The target is an RNA-binding protein from Bacteroidota: MKNTNRSFDAKSLKNILKSFVSQRSLQKGMTNVRVCNAWKDVMGENVFKYTTQIRFSRKTLFIGIKSAALGMELSYKTDIIIKKMNTHLNGDYVNKIIIR

The starting antibody Fv, numbered sequentially along each chain, is: VH: DVQLQESGPSLVKPSQTLSLTCSVTGDSITSRAWSWIRKFPGNRLEYMGFVSQKGTAYYNPSLKSRISITRDTSKNQYYLDLNSVTTEDTATYYCANMLLDYWGQGTLVTVSA VL: DIVLTQSPATLSVTPGNSVSLSCRASQSISDVLHWYQQKSHESPRLLIKYASDRMSGIPSRFSGSGSGTDFTLSINSVETEDFGMYFCQQSRTLPLTFGGGTKLEIK

The two are predicted to dock like this:
């Protein structure tokens, strides 16, 4: 922060608050991108090719799979997939995977 | 490298239970879901159901009260039991994985008095 | 249940000629349709997955196309080892279902 000897007014405070909200939104967006990319990296191109939706919210990863056979097989493996994803992400990011 | 082989009787009498075994080699049966499929005379194929990696089963609704699919992880085998058979259950029975890219060679089971 | 209707039931062809086999679904299954070959006394062999993705080791003369309800398996320059039964199979919804088959035979 430059010391510009500027007085705080309503416009300056509004800009500081806007910047803070934007920074938090960017960090949240970057986390979502990392989690969605981890699905591709962990599951591989063959599973990713048949993934119709990847959505991450509040530590829950929502996955759409266009094949019922593949979706059912993956749904019985979610605990293993969670472990692989969190290892890939170097943190406890994903608590639950829902496949539909 | 994954191989499946069906075994069991080739002749079953009406009203009895048809019981088949699938022996799996080259993979653990706990690593995938495993299916049963049958082919009737006239080349009509029917998906019967599967047993999951956790040992739970799905059954085709057309068979739901008559079918049981189970497994024995120590033998690396899974099983089909079809109760109260009729001549209409005469078919070649196949085991396969859930994605249906590995199949056994099939075994013909005839239901006849 | 999703019904898959294959046509023709029998297709007679001279080796070297090209053929197309049809599979029609009773409702849209996106591209979640697979093609199998079954020769006499053999197990089914997966040729094409997801309408157009040829399996490793399947000759390039086999190709698949389609989406929604209408699907085609094409065999360019049929060889003698290609004769047998061909089945389509959908895995969009459970229960998984198969078409009635097309017999490819020598003319």
């Amino acid at each position: 922060m430059k010391n510009t000897n500027r007085s705080f007014d309503a416009k300056s405070l509004k800009n500081i608050l806007k910047s803070f909200v934007s920074q938090r939104s960017l960090q949240k967006g970057m986390t979502n991108v990392r989690v969605c990319n981890a699905w591709k990296d962990v599951m591989g191109e063959n599973v990713f090719k048949y993934t119709t939706q990847i959505r991450f919210s509040r530590k829950t990863l929502f996955i759409g799979i266009k094949s019922a056979a593949l979706g059912m097989e993956l749904s019985y493996k979610t605990d293993i997939i969670i472990k692989k994803m969190n290892t890939h992400l170097n943190g406890d990011y994903v608590n639950k995977i829902i496949i539909r | 490298d994954v191989q499946l082989q069906e075994s069991g009787p080739s002749l079953v009498k009406p009203s009895q239970t048809l019981s088949l075994t699938c022996s799996v080699t080259g993979d653990s049966i706990t690593s995938r879901a495993w299916s049963w499929i049958r082919k009737f005379p006239g080349n009509r194929l029917e998906y019967m159901g599967f047993v999951s990696q956790k040992g739970t089963a799905y059954y085709n609704p057309s068979l739901k009260s008559r079918i049981s699919i189970t497994r024995d992880t120590s033998k690396n085998q899974y099983y089909l039991d079809l109760n109260s058979v009729t001549t209409e259950d005469t078919a070649t029975y196949y085991c396969a994985n859930m994605l249906l890219d590995y199949w056994g060679q099939g075994t013909l089971v005839t239901v006849s008095a | 249940d999703i019904v898959l209707t294959q046509s023709p039931a029998t297709l007679s062809v001279t080796p070297g000629n090209s053929v197309s086999l049809s599979c029609r679904a009773s409702q849209s299954i996106s591209d979640v349709l697979h093609w199998y070959q079954q020769k006499s006394h053999e197990s089914p062999r997966l040729l094409i997955k997801y309408a157009s993705d040829r399996m490793s080791g399947i000759p390039s003369r086999f190709s698949g196309s389609g989406s929604g309800t209408d699907f085609t398996l094409s065999i360019n320059s049929v060889e003698t080892e290609d004769f047998g039964m061909y089945f389509c199979q959908q895995s969009r919804t459970l229960p998984l279902t198969f078409g009635g088959g097309t017999k490819l035979e020598i003319k």

All structures and outcomes here are computed, and none has been confirmed by experiment.

How does VH Met98 to Leu affect binding to the target? Predicted binding is enhanced. This CDR-H3 residue lies against target Ala69 and Glu73 both before and after the mutation, so the contacts alone do not explain the gain. Branched, less flexible leucine may simply fit this helical surface better. The variant becomes the incumbent, the best design so far, on which the next trial builds.

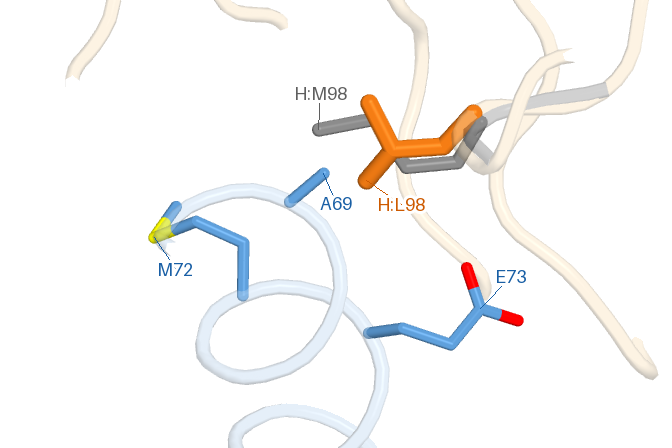
VH Met98 to Leu beside target Ala69, Met72 and Glu73, with the old side chain gray, the new one orange and target residues blue. Only one of the repeated predictions is pictured each time, with dashes for its possible hydrogen bonds; some don't hold up in repeat predictions, and the text doesn't count them.

True or false: compared with the incumbent, VL Tyr50 to Leu changes binding very little? True, as modelled. In CDR-L2, the tyrosine rests against target Tyr50, Lys66 and Ser67, whereas leucine meets target Lys49, Tyr50 and Lys66. VL Asp53 loses its hydrogen bond to target Tyr50 and VH Leu99 leaves target Ala69, but VL His34, Lys49 and Ser91 make new contacts. These changes seem to cancel, and the incumbent stays.

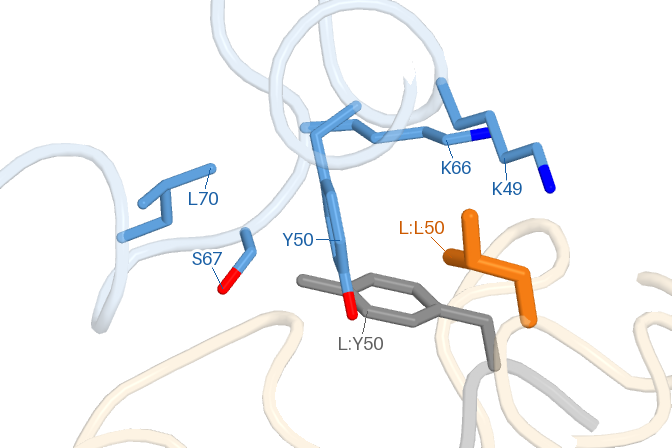
VL Tyr50 to Leu, with target Lys49, Tyr50, Lys66 and Ser67.

Does the antibody bind better with VH Ala33 to Asp and VH Thr56 to Ser? No, it is predicted to bind far worse, and the complex cannot be modelled reliably. In the incumbent, the backbone of VH Ala33 in CDR-H1 hydrogen-bonds to target Glu73, while VH Thr56 in CDR-H2 only grazes target Tyr76. An aspartate so near the glutamate could repel it, although this trial cannot separate the two mutations.

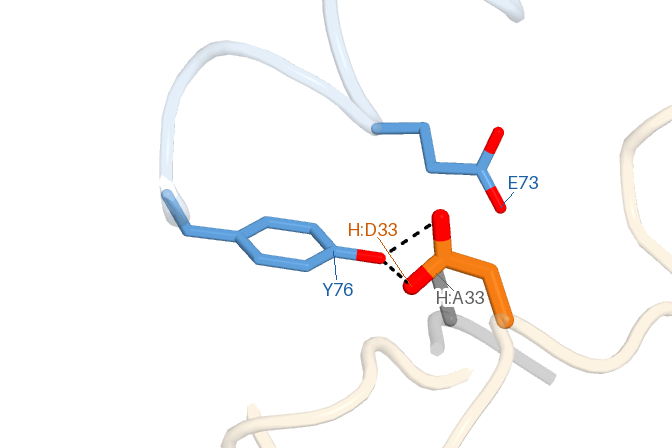
VH Ala33 to Asp, with target Glu73 and Tyr76.

What consequence do VH Thr56 to Ala and VL Arg92 to Thr have? Predicted binding becomes weaker. The alanine settles against target Tyr76, which VH Thr56 hardly reached. In CDR-L3, however, VL Arg92 had hydrogen bonds to the backbones of target Lys66 and Ala68, and its replacement merely brushes those residues. Losing these bonds is a plausible cause, but the mutations are tested only together, and neither is kept.

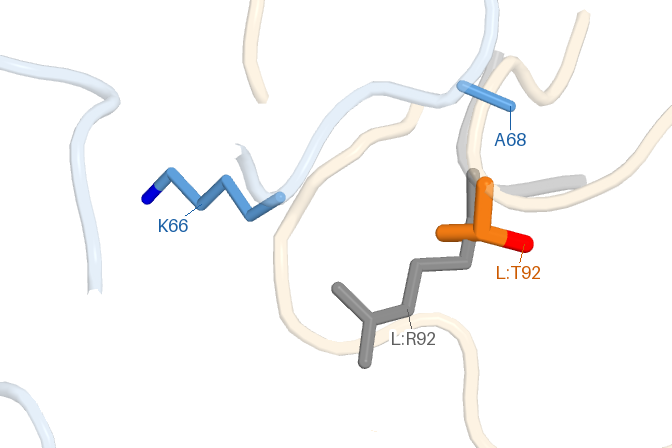
VL Arg92 to Thr, with target Lys66 and Ala68.

How would you summarise the effect of VH Lys54 to Asn? Computed binding is essentially unaltered. Both side chains lean on target Tyr76 from CDR-H2. The lysine forms a salt bridge with target Asp79 in the starting model but not in the incumbent, which may be why removing its charge matters so little. Lysine stays.

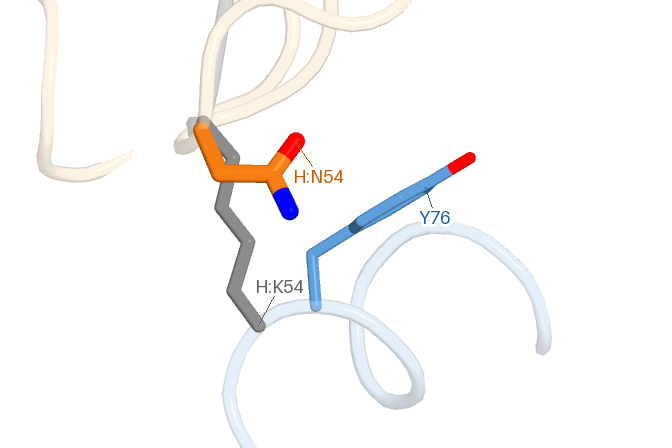
VH Lys54 to Asn, with target Tyr76.

True or false: VH Phe50 to Tyr with VH Ser52 to Asp makes little difference? False; predicted binding deteriorates sharply, and no dependable binding mode emerges. In the incumbent's CDR-H2, VH Phe50 covers target Met72 and Tyr76, and VH Ser52 sits against the same tyrosine. The mutations bring a hydroxyl and a charge to a largely nonpolar patch, where either could be costly to bury.

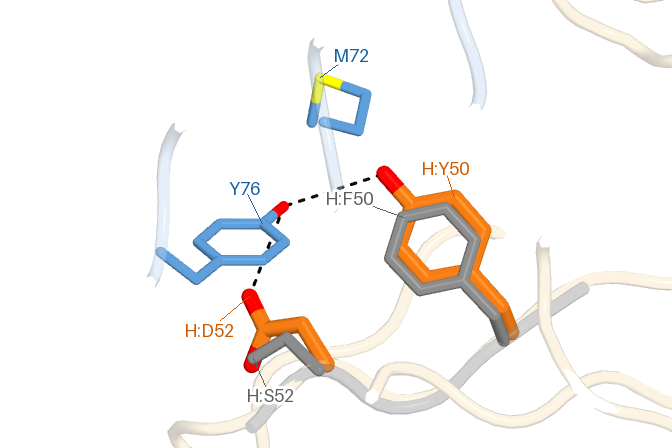
VH Phe50 to Tyr and VH Ser52 to Asp, with target Met72 and Tyr76.

Is binding better with VH Gln53 to Phe? No, the prediction is far worse, with the antibody's placement left uncertain. The CDR-H2 glutamine hydrogen-bonds to both the backbone and the side chain of target Glu73. Phenylalanine can make neither bond, and its rigid ring may also be too bulky this close to the target helix. The mutation is dropped.

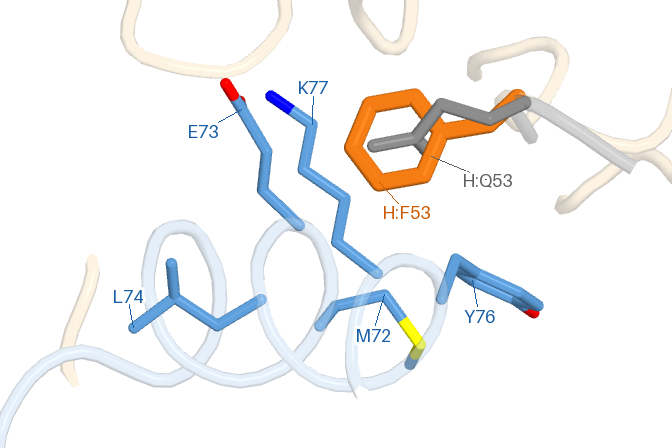
VH Gln53 to Phe, with target Glu73, Tyr76 and Lys77.

What does VL Leu96 to Gln do to binding? Next to nothing, according to the prediction. Glutamine takes over this CDR-L3 leucine's contact with target Ala69. VL Ser91 gains hydrogen bonds to target Ser67 and Ala69, while VH Gln53 loses its bond to the side chain of target Glu73. A polar residue of similar reach appears tolerable here, but the incumbent is retained.

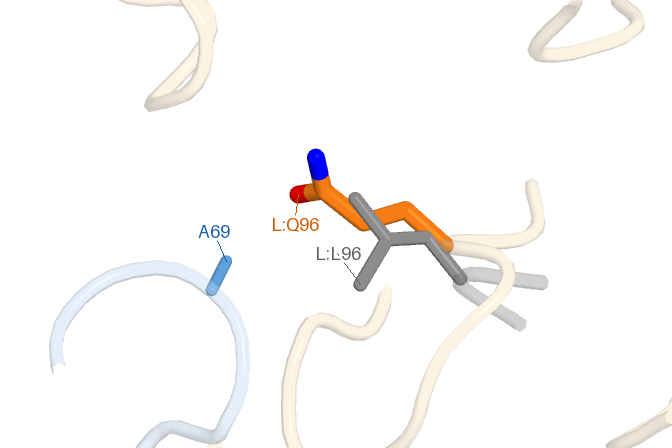
VL Leu96 to Gln, with target Ala69.

What is the result of VH Phe50 to Ser together with VL Arg92 to Ile? Predicted binding is greatly reduced, and the model finds no trustworthy arrangement. Serine removes the ring that covered target Met72 and Tyr76, and isoleucine has no side-chain donor for the backbone of target Lys66. Each chain probably loses a foothold, though the cost cannot be divided between them.

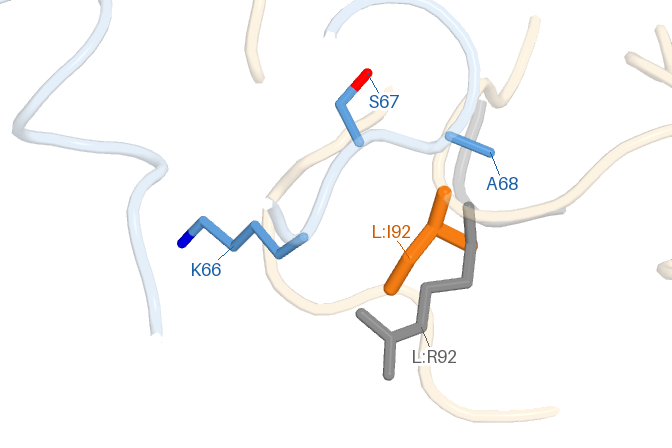
VL Arg92 to Ile, with target Lys66, Ser67 and Ala68.

True or false: VH Phe50 to Leu plus VH Ser52 to Phe leaves binding much as it was? False; modelled binding deteriorates severely, with no reliable complex to inspect. Both new residues are hydrophobic, but the ring facing target Met72 and Tyr76 is gone, and another replaces the small serine beside that tyrosine. This suggests that shape matters here as well as nonpolar character.

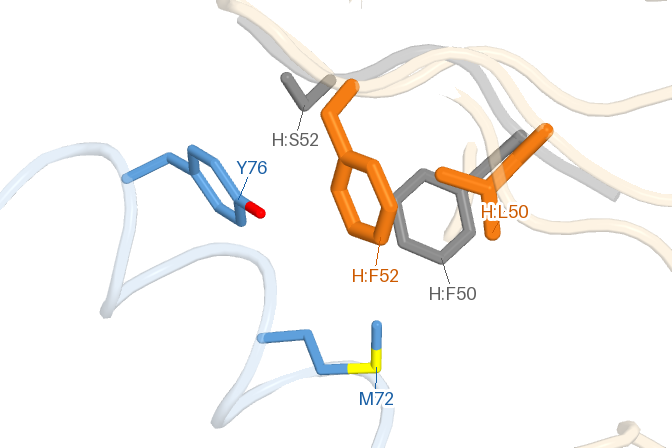
VH Phe50 to Leu and VH Ser52 to Phe, with target Met72 and Tyr76.

Does VH Arg32 to Gly improve binding? No, predicted binding is far worse. Arginine and glycine alike make only marginal contact with target Glu73 from CDR-H1. Yet the neighbouring VH Ala33 loses its backbone hydrogen bond to that glutamate, and VL Tyr50 loses contact with target Lys66. The arginine may support the loop's shape or attract the acidic residue from a distance, roles that neutral, flexible glycine would fill poorly. Arginine is kept.

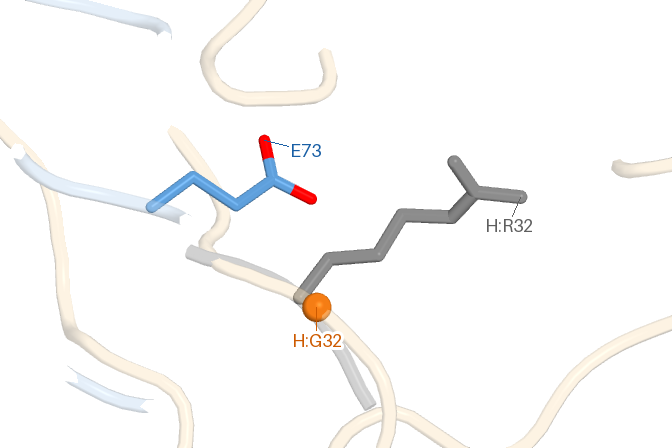
VH Arg32 to Gly, with target Glu73.

What consequence do VL Val32 to Asn and VL Arg92 to Ser have? Binding is expected to become much weaker, and the docking is too uncertain to read. The incumbent holds one target loop with both residues: the CDR-L1 valine lies against target Lys66 and Ser67, and the arginine bonds to the backbone at target Lys66 and Ala68. Two small polar replacements may loosen that grip, in unknown shares.

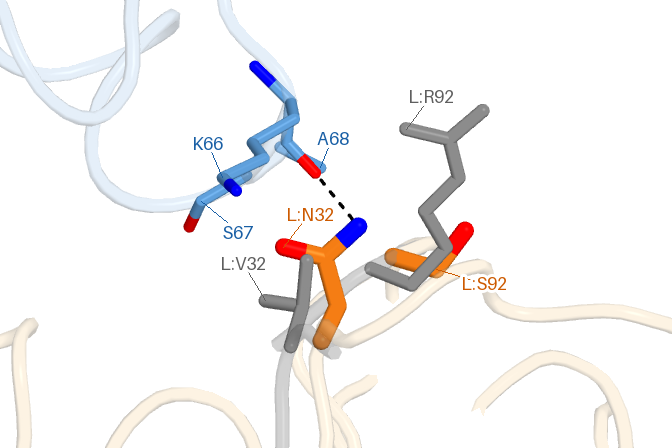
VL Val32 to Asn and VL Arg92 to Ser, with target Lys66, Ser67 and Ala68.

How do VH Arg32 to Ser and VH Leu98 to Phe affect binding? It is predicted to be heavily reduced, and no convincing complex forms. Serine removes the positive charge near target Glu73, while phenylalanine may crowd the spot where leucine meets target Ala69 and Glu73. Replacing VH Arg32 was already costly with glycine, so the blame need not fall on the ring.

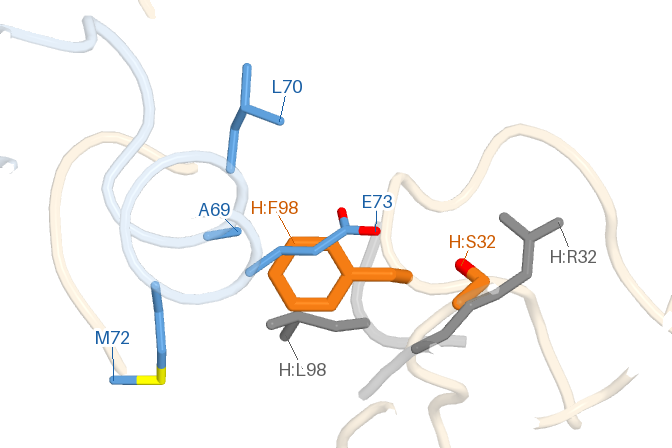
VH Leu98 to Phe and VH Arg32 to Ser, with target Ala69, Leu70, Met72 and Glu73.

True or false: VH Thr56 to Ser with VL Leu94 to Ser hardly changes binding? False; computed binding deteriorates. VH position 56 keeps its faint contact with target Tyr76. In CDR-L3, VL Leu94 had nestled against target Met72, but serine only skims that residue and target Ala68. VL Ser91 gains a hydrogen bond to target Ser67, and VH Gln53 loses one to target Glu73. Lost hydrophobic contact with the methionine is a likely contributor, and the pair is discarded.

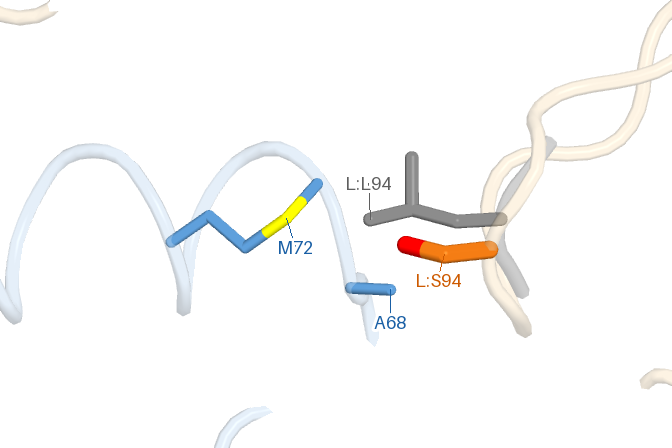
VL Leu94 to Ser, with target Ala68 and Met72.

Does the antibody bind better with VL Asp53 to Glu? Yes, better in the prediction. The CDR-L2 aspartate forms a salt bridge with target Lys49 and a hydrogen bond to target Tyr50. Glutamate preserves both and also lies against the tyrosine. Its extra methylene seems to add contact without sacrificing the charge pairing. This variant becomes the incumbent.

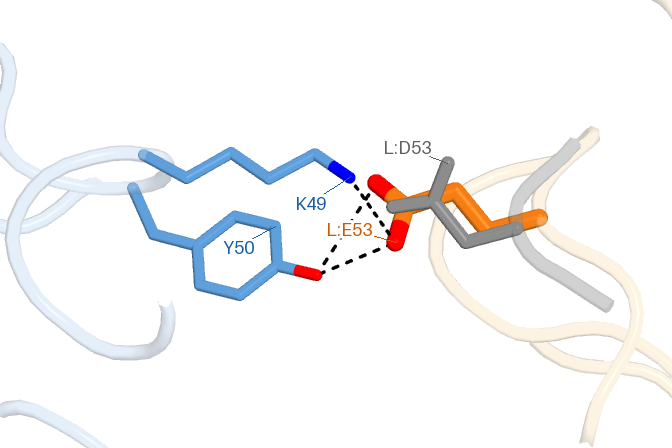
VL Asp53 to Glu, with target Lys49 and Tyr50.

What follows from VH Thr56 to Trp and VL Leu94 to Trp? Modelled binding becomes weaker. The VH tryptophan presses against target Tyr76, which threonine only grazed, and the VL tryptophan adds target Ala68 to the existing contact with target Met72. However, the backbone hydrogen bond from VH Ala33 to target Glu73 disappears. One or both large rings may nudge the antibody out of position, and neither is carried forward.

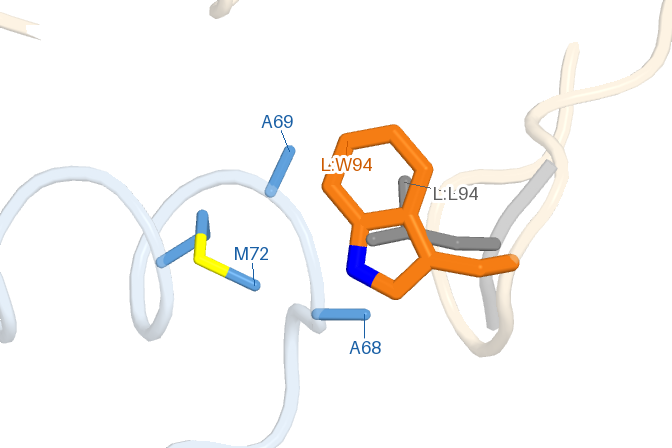
VL Leu94 to Trp, with target Ala68, Ala69 and Met72.

How would you sum up VL Tyr50 to Phe combined with VL Leu96 to Val? Predicted binding is reduced. Phenylalanine keeps the contacts with target Tyr50, Lys66 and Ser67, but the shorter valine scarcely reaches target Ala69. VL Ser91 gains hydrogen bonds to target Ser67, and VH Gln53 loses one to target Glu73. Similar shifts accompanied VL Leu96 to Gln without harm, so a gap beside the alanine is a better guess, though the missing hydroxyl could also matter. The incumbent stays.

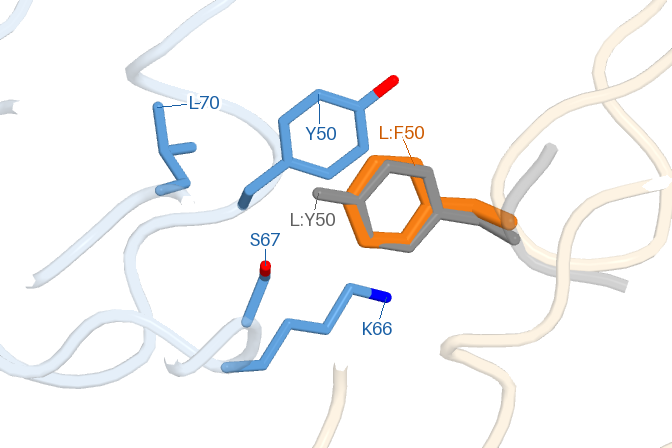
VL Tyr50 to Phe, with target Tyr50, Lys66, Ser67 and Leu70.

True or false: VH Gln53 to Ser with VH Thr56 to Ala changes binding very little? False; predicted binding improves. Serine gives up the glutamine's hydrogen bonds to target Glu73 and most of its contact with target Tyr76 and Lys77. Meanwhile, alanine sits more snugly against target Tyr76 than threonine did, and the backbone of VH Ser31 gains a hydrogen bond to target Lys77. Smaller residues may let the VH loops settle closer, though neither mutation can be credited alone. This also suggests that phenylalanine at VH 53 suffered from more than lost hydrogen bonds. Both mutations are kept.

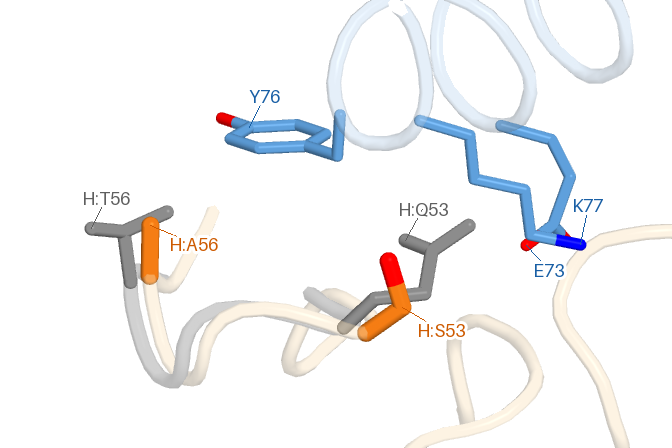
VH Gln53 to Ser and VH Thr56 to Ala, with target Glu73, Tyr76 and Lys77.

The best design overall carries VH Gln53 to Ser, VH Thr56 to Ala, VH Met98 to Leu and VL Asp53 to Glu. It has a confidently modelled interface and is predicted to bind far better than the starting antibody.

Its sequence is: VH: DVQLQESGPSLVKPSQTLSLTCSVTGDSITSRAWSWIRKFPGNRLEYMGFVSSKGAAYYNPSLKSRISITRDTSKNQYYLDLNSVTTEDTATYYCANLLLDYWGQGTLVTVSA VL: DIVLTQSPATLSVTPGNSVSLSCRASQSISDVLHWYQQKSHESPRLLIKYASERMSGIPSRFSGSGSGTDFTLSINSVETEDFGMYFCQQSRTLPLTFGGGTKLEIK

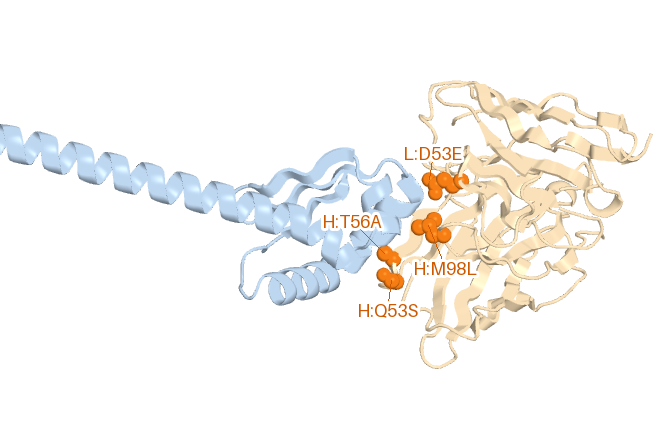
The final complex, with the target pale blue, the antibody pale orange and side chains that differ from the start as orange spheres.

On the target's helical face, the predictions favor well-fitted nonpolar side chains: VH Leu98, VH Leu99 and VL Leu96 around target Ala69, and VH Phe50 and VL Leu94 at target Met72. Beside target Tyr76, they favor small residues at VH 52, 53 and 56. They also favor keeping VH Arg32 near target Glu73, with backbone hydrogen bonds from VH Ala33 to that glutamate and from VH Ser31 to target Lys77.

On the VL side, the favored design pairs VL Glu53 with target Lys49 and Tyr50, and holds the loop at target Lys66 with VL Asp31, Val32 and Arg92. There is some latitude elsewhere, since asparagine at VH 54, leucine at VL 50 and glutamine at VL 96 each leave predicted binding about the same.

The clearest things to avoid are glycine at VH 32 and phenylalanine at VH 53. With less certainty, because the evidence comes from paired mutations, the predictions also disfavor replacing VH Phe50 or VL Arg92, putting acids at VH 33 or 52, shortening VL Leu94 or Leu96, and adding large rings where smaller side chains already fit.